Scientist: How does a minibinder hold on to a site that mixes an exposed strand edge, hydrophobic side chains and charged groups? The target is an IPExxxVDY family protein from a Bacteroidales bacterium.

The target sequence is: MAASKKQILKDEPTEFKLLAIASSLSISQMAWNINRACTFSLSHNTELEDILGFPSFTDRQTYAGRVITLIGNKVTGKVLHAKLSNIDFLMEISGNTDEQFIADTLKQLKTINGIQVITQVQPSFLKLKEPYCVE

The starting binder is: GPSLLERIRDALRRFFERNVRNPRRRERRFERAVRNLERFRPFAESPEEDEKLTFIFNLRADGGRRKALTVTETDEEDGTETEEEEPGTSDDD

Modelled complex:
Amino acid sequence: MAASKKQILKDEPTEFKLLAIASSLSISQMAWNINRACTFSLSHNTELEDILGFPSFTDRQTYAGRVITLIGNKVTGKVLHAKLSNIDFLMEISGNTDEQFIADTLKQLKTINGIQVITQVQPSFLKLKEPYCVE
Amino acid sequence: GPSLLERIRDALRRFFERNVRNPRRRERRFERAVRNLERFRPFAESPEEDEKLTFIFNLRADGGRRKALTVTETDEEDGTETEEEEPGTSDDD
């Protein structure tokens, strides 16, 4: 069962999208609002949080082949991505992503009152070669 | 031509001129929106050459209405800006 999935990885680029979010909400409030607005199922990802040292929520359930991850970019005394030092949250969409899904997600996110600004960030700007979460 | 940040700042100014009648409230809200924009300056000053950037702002208009201003950068002309009232049940239902 698992062996055939390793063969698929040889030629596929890992595709993922990143959104930067400015907001005064806590990550728990942000996750709740995103779940409501986008019909996602973000829940606390303690494994990723332990690895990164930053609060992390992940949805592996809502879409086959997609993983949605919300990460707090700032904690007391440190920032995950220095190039985004004034940004509160990073939202990662990995796996089967396309422009329409990103556009639909942005349309839904913009209804959230607690978000002041959203922009898409290229992974290369942060020198990220791989997503934080994959299937 | 004007920088990405200057184009977005101009779009914010136009938004508040259209949507907030009181001059003092207009200025305060514009300045707050610009402060939020400035949080992205390191990113906006070093965009990758092939990047298209879309910024979405959640902004307050008169009458308690909330609107989203979307500004999309293109290389060939000024970016696209759109203004949408958010569906938070404050619309015509």

Colleague: It has to cover the nonpolar surface while giving partners to the polar groups it takes out of water. Here the binder's first strand pairs with the target's strand, and its second helix lies alongside. However reasonable they sound, all the structures and binding effects we discuss are computed, not measured. Each mutation is made on the incumbent, the best design so far, and compared with it.

Scientist: The first round is N58D. Binder N58, on the first strand, hydrogen-bonds to the backbone of target I112 and I115 and pairs its own backbone with Q116. What happens?

Colleague: A large predicted loss. The variant has no reliable placement on the target, so its contacts are unknown. The likely cause is that asparagine can donate hydrogen bonds to backbone carbonyls, whereas aspartate faces them with a negative charge.

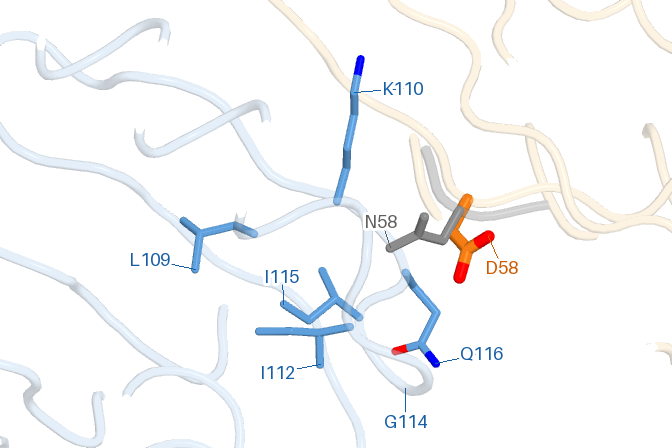
N58D, with the old side chain gray, the new one orange, and target residues including I112, I115 and Q116 blue. These views use one predicted model apiece and draw its polar contacts as dashes; the text goes by what most predictions agree on, which may be fewer bonds.

Scientist: What about F40L? That helix residue rests against target A22, I87, V117 and T119.

Colleague: It is predicted to weaken binding greatly, and no dependable complex emerges. Leucine is still hydrophobic, but it probably cannot fill the space that the broad ring occupies.

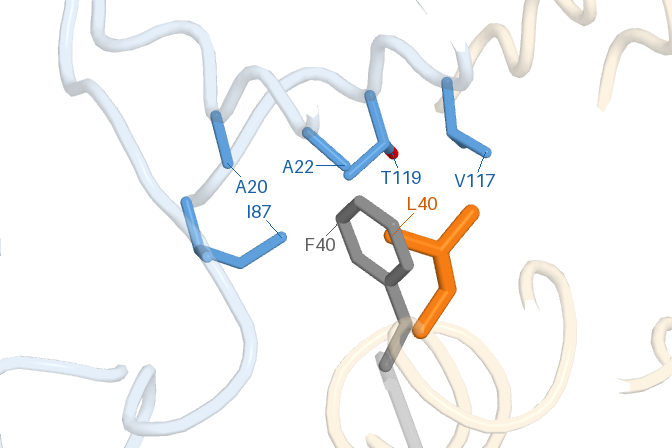
F40L among target A20, A22, I87, V117 and T119.

Scientist: On the binder's second strand, R66 lies against target N113 and hydrogen-bonds to it. How does R66L fare?

Colleague: It gives a predicted loss, though a smaller one than the previous two. The bound arrangement is uncertain, but leucine's side chain cannot hydrogen-bond, which may make it a poor partner for this polar loop.

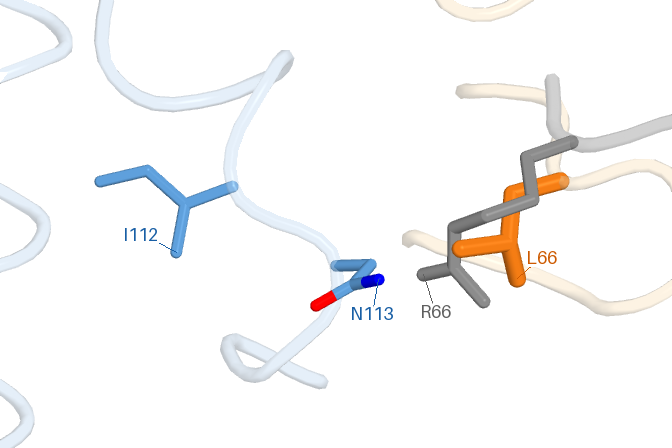
R66L beside target I112 and N113.

Scientist: Next is F43T, in the helix, where the phenylalanine touches target T119, V121 and F125.

Colleague: The predicted loss is large, with no trustworthy geometry to inspect. I infer that threonine is too small and polar to cover this mostly hydrophobic patch.

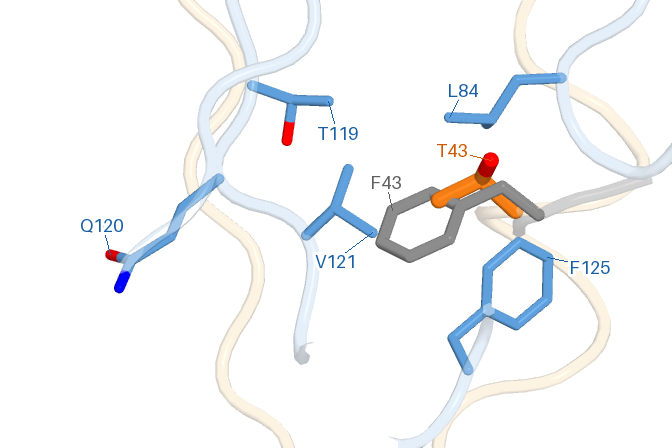
F43T overlaid on the earlier design's pose, near target L84, T119, V121 and F125.

Scientist: Binder R39, also in the helix, forms a salt bridge with target D88, touches N86 and hydrogen-bonds to its backbone. It also sits near the like charge of target K74. What does R39Y do?

Colleague: Binding is predicted to weaken sharply, and the tyrosine's contacts cannot be assigned. Giving up the positive charge near D88 seems to cost more than any relief from K74 returns.

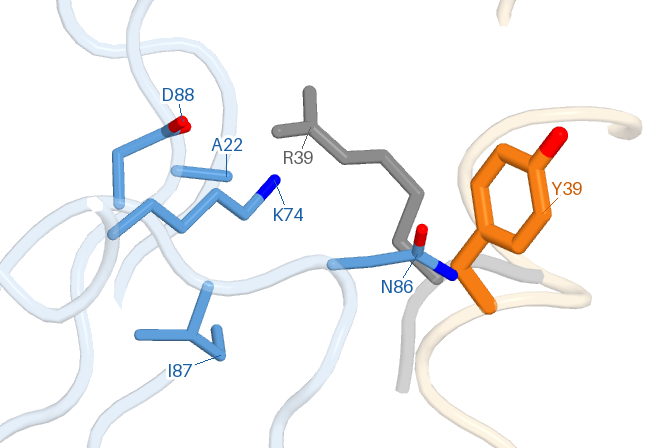
R39Y with target K74, N86 and D88.

Scientist: And I56K? On the first strand, I56 pairs its backbone with target I118 and leans on L106 and K110.

Colleague: That is another large predicted loss, without a well-defined complex. Lysine could still pair its backbone, so I suspect the side chain, which would bring a positive charge against hydrophobic L106 and close to positive K110.

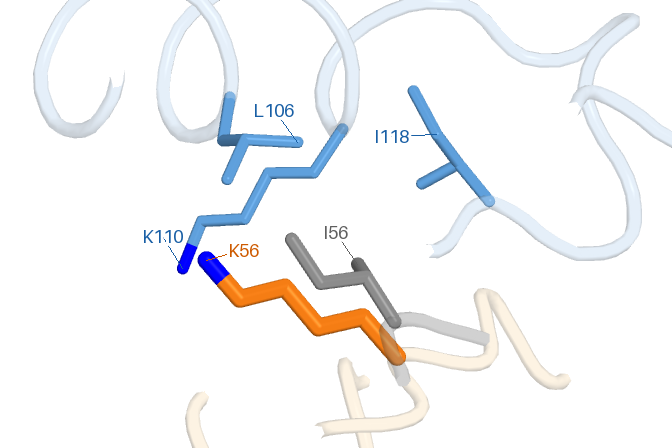
I56K next to target L106, K110 and I118.

Scientist: R39S replaces the arginine that meets target N86 and D88 with a small polar residue. What follows?

Colleague: It is predicted to weaken binding severely, leaving the binder's position unclear. Serine can hydrogen-bond, but it has no charge and probably lacks the reach.

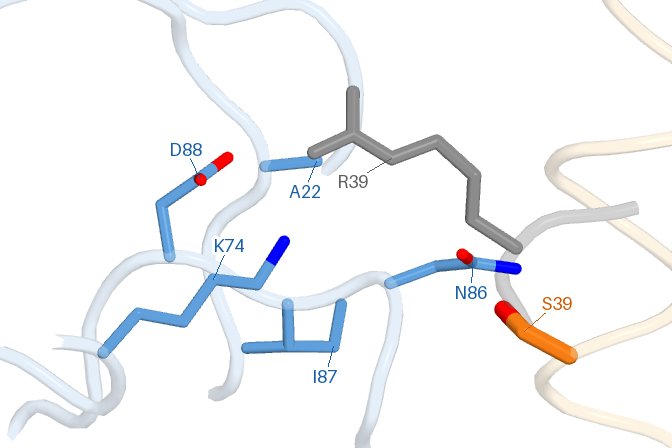
R39S near target K74, N86 and D88.

Scientist: On the binder's third strand, P87 only grazes target T111. How about P87V?

Colleague: A predicted gain, so this variant replaces the start as the incumbent. The valine makes no persistent contact with the target, so contacts don't explain it. One possibility is a better-formed strand, since valine favors that conformation and restores the backbone NH that proline lacks.

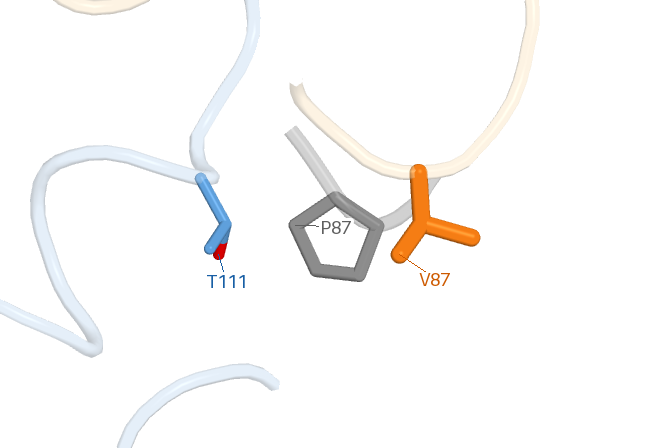
P87V with target T111.

Scientist: With V87 in place, the next round is R39L, again at the arginine facing target N86 and D88.

Colleague: The result is a large predicted loss, and no credible docking. Leucine can mimic part of arginine's hydrocarbon stem, but apparently the charged tip is what matters near D88.

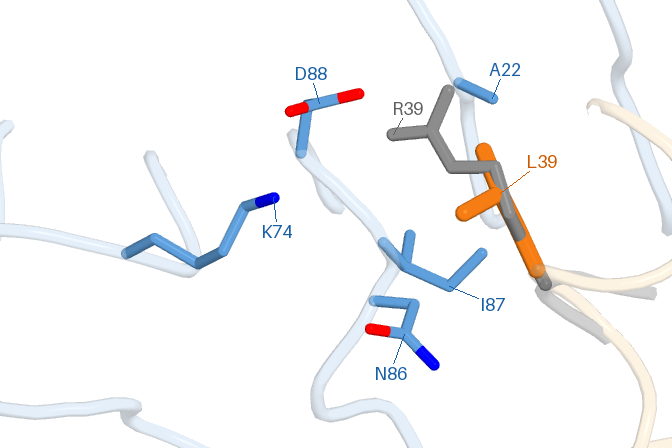
R39L beside target K74, N86 and D88.

Scientist: What if that arginine, with its bridge to D88 and its bond to the N86 backbone, becomes lysine in R39K?

Colleague: Predicted binding is about unchanged, and the incumbent keeps arginine. Lysine still touches N86 and bridges to D88, although the backbone bond and the close approach to K74 disappear. Set beside tyrosine, serine and leucine, this suggests that the position needs a long, positive side chain.

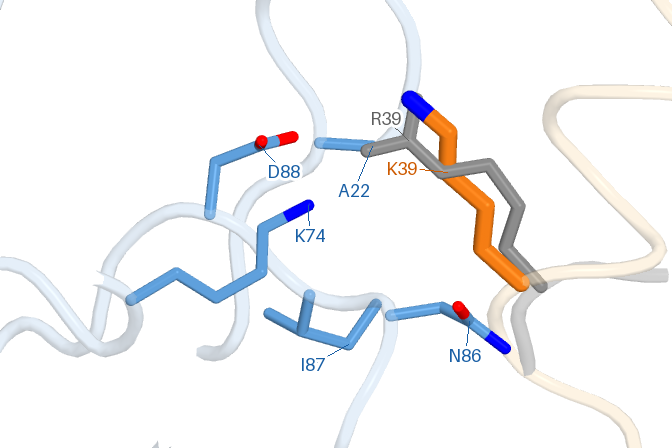
R39K with target K74, N86 and D88.

Scientist: Then comes F43I, at the ring lying on target T119, V121 and F125.

Colleague: It is predicted to strengthen binding and is carried forward. Isoleucine keeps those neighbors and adds target L84. Threonine and isoleucine both branch near the backbone, so their contrast points to hydrophobic bulk and fit, with no need for an aromatic ring.

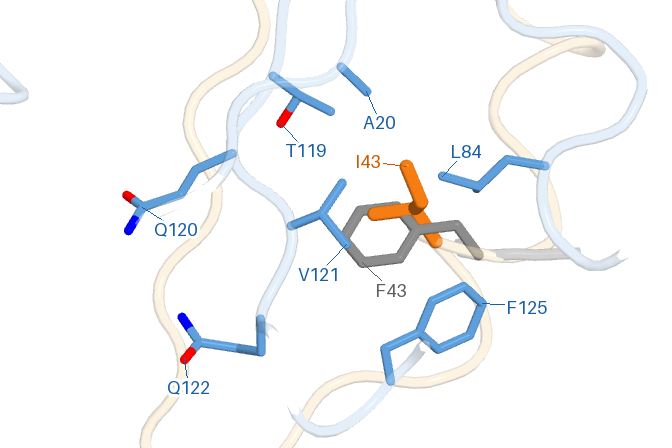
F43I among target L84, T119, V121 and F125.

Scientist: In this incumbent, E86 on the third strand just brushes target T111. What does E86T bring?

Colleague: No appreciable change in predicted binding, so E86 stays. Threonine only skims target K110 and T111, and binder N58 loses its bond to the I115 backbone. Position 86 is probably too peripheral for this swap to matter.

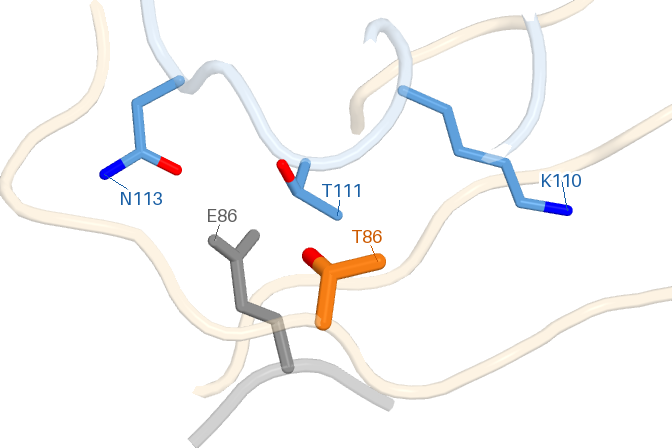
E86T near target K110, T111 and N113.

Scientist: How does F55L compare? That first-strand phenylalanine contacts target T119.

Colleague: The prediction comes out about level, and the mutation is left behind. Leucine touches target V117 instead. Elsewhere, binder E48 picks up target S124 while binder I43 loses T119, so the rearrangements may roughly cancel.

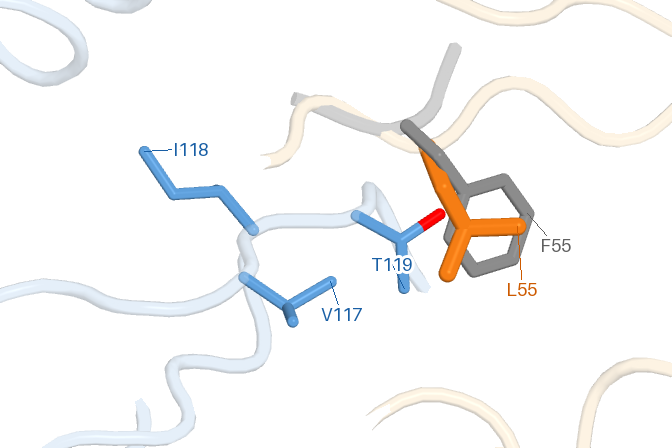
F55L alongside target V117, I118 and T119.

Scientist: R39K now comes up on the incumbent containing I43. The arginine still engages target N86 and D88, close to K74. What is the outcome here?

Colleague: Again it is neutral in the predictions, and R39 remains. This time lysine touches N86 without forming the salt bridge. Positive charge in the neighborhood may therefore count for more than one exact pairing.

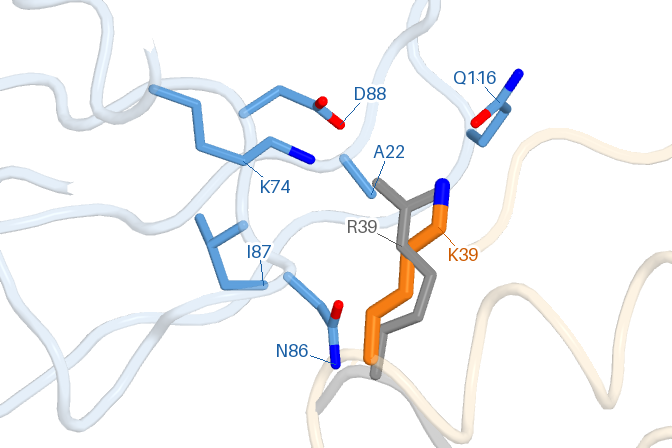
R39K with target K74, N86, D88 and Q116.

Scientist: In the binder's second helix, P42 makes only glancing contact with target K83 and F125. What about P42I?

Colleague: It yields a predicted gain and joins the incumbent. Isoleucine settles against F125, while binder E48 gains contact with target S124 and a hydrogen bond to the F125 backbone. The salt bridge to target K110 passes from binder E84 to E85, and N58 loses its bond to I115. Better coverage of F125 could be responsible, as could removing a proline from a helix, and this mutation cannot separate the two.

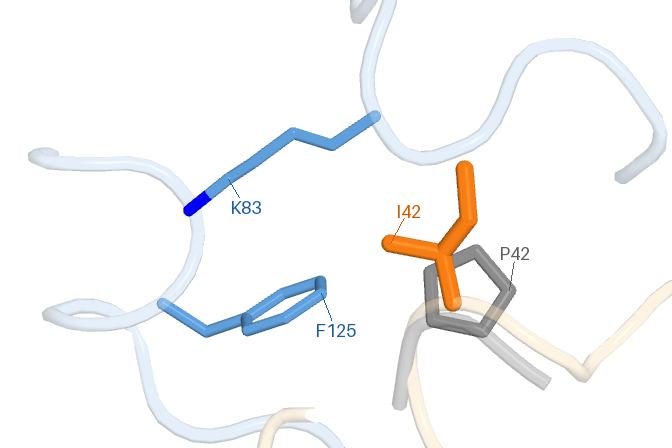
P42I beside target K83 and F125.

Scientist: And K67Y, on the second strand, where the lysine has no lasting contact with the target?

Colleague: Predicted binding holds roughly steady, so K67 is kept. Tyrosine finds no regular partner on the target either, which probably explains the indifference, although binder I56 does lose contact with target K110.

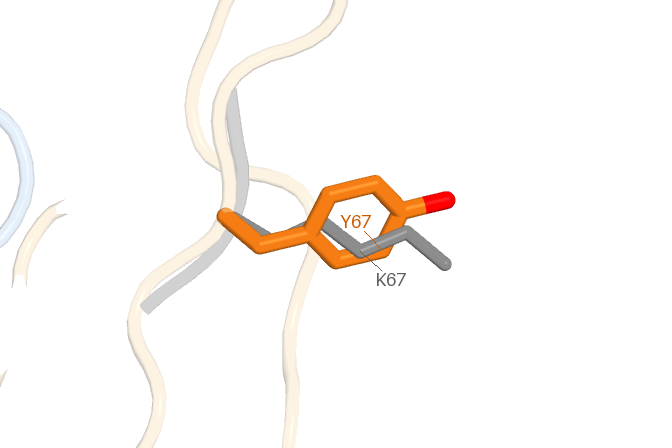
K67Y, with no target residue close enough to be drawn.

Scientist: Which design is best overall?

Colleague: The one carrying P42I, F43I and P87V. Together they give a large predicted gain over the start, with a well-defined modelled interface in which V87 now rests on target T111.

Its sequence is: GPSLLERIRDALRRFFERNVRNPRRRERRFERAVRNLERFRIIAESPEEDEKLTFIFNLRADGGRRKALTVTETDEEDGTETEEEEVGTSDDD

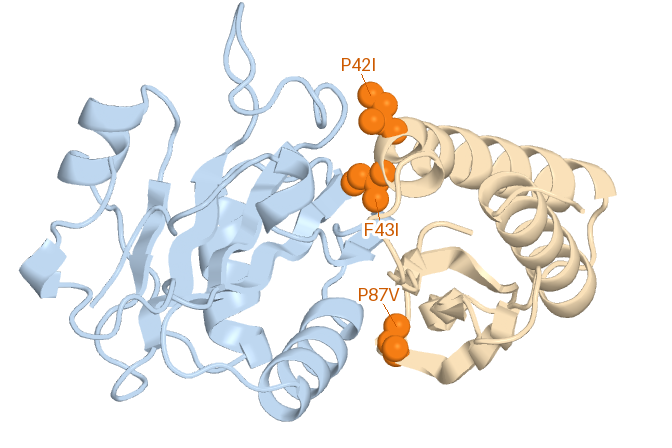
The whole final complex, with the target pale blue, the binder pale orange, and side chains that differ from the start as orange spheres.

Scientist: So what does this target want from a binder?

Colleague: The predictions favor a strand that hydrogen-bonds along target Q116 to T119. On it, binder position 56 suits a hydrophobic residue such as isoleucine against target L106, and position 58 suits an asparagine that can donate hydrogen bonds to the backbone around I112. Nearby, arginine is preferred to leucine at 66, beside target N113.

From the helix, they favor arginine or lysine at 39 near target D88, phenylalanine at 40 against A22, I87 and V117, and isoleucines at 42 and 43 covering the patch formed by L84, V121 and F125. Valine is preferred to proline at 87, while 55, 67 and 86 tolerate the swaps tried.

The changes to avoid, going by the predicted losses, are removing the positive charge at 39, shrinking the ring at 40, putting a small polar residue at 43, and introducing a positive charge at 56 or a negative one at 58.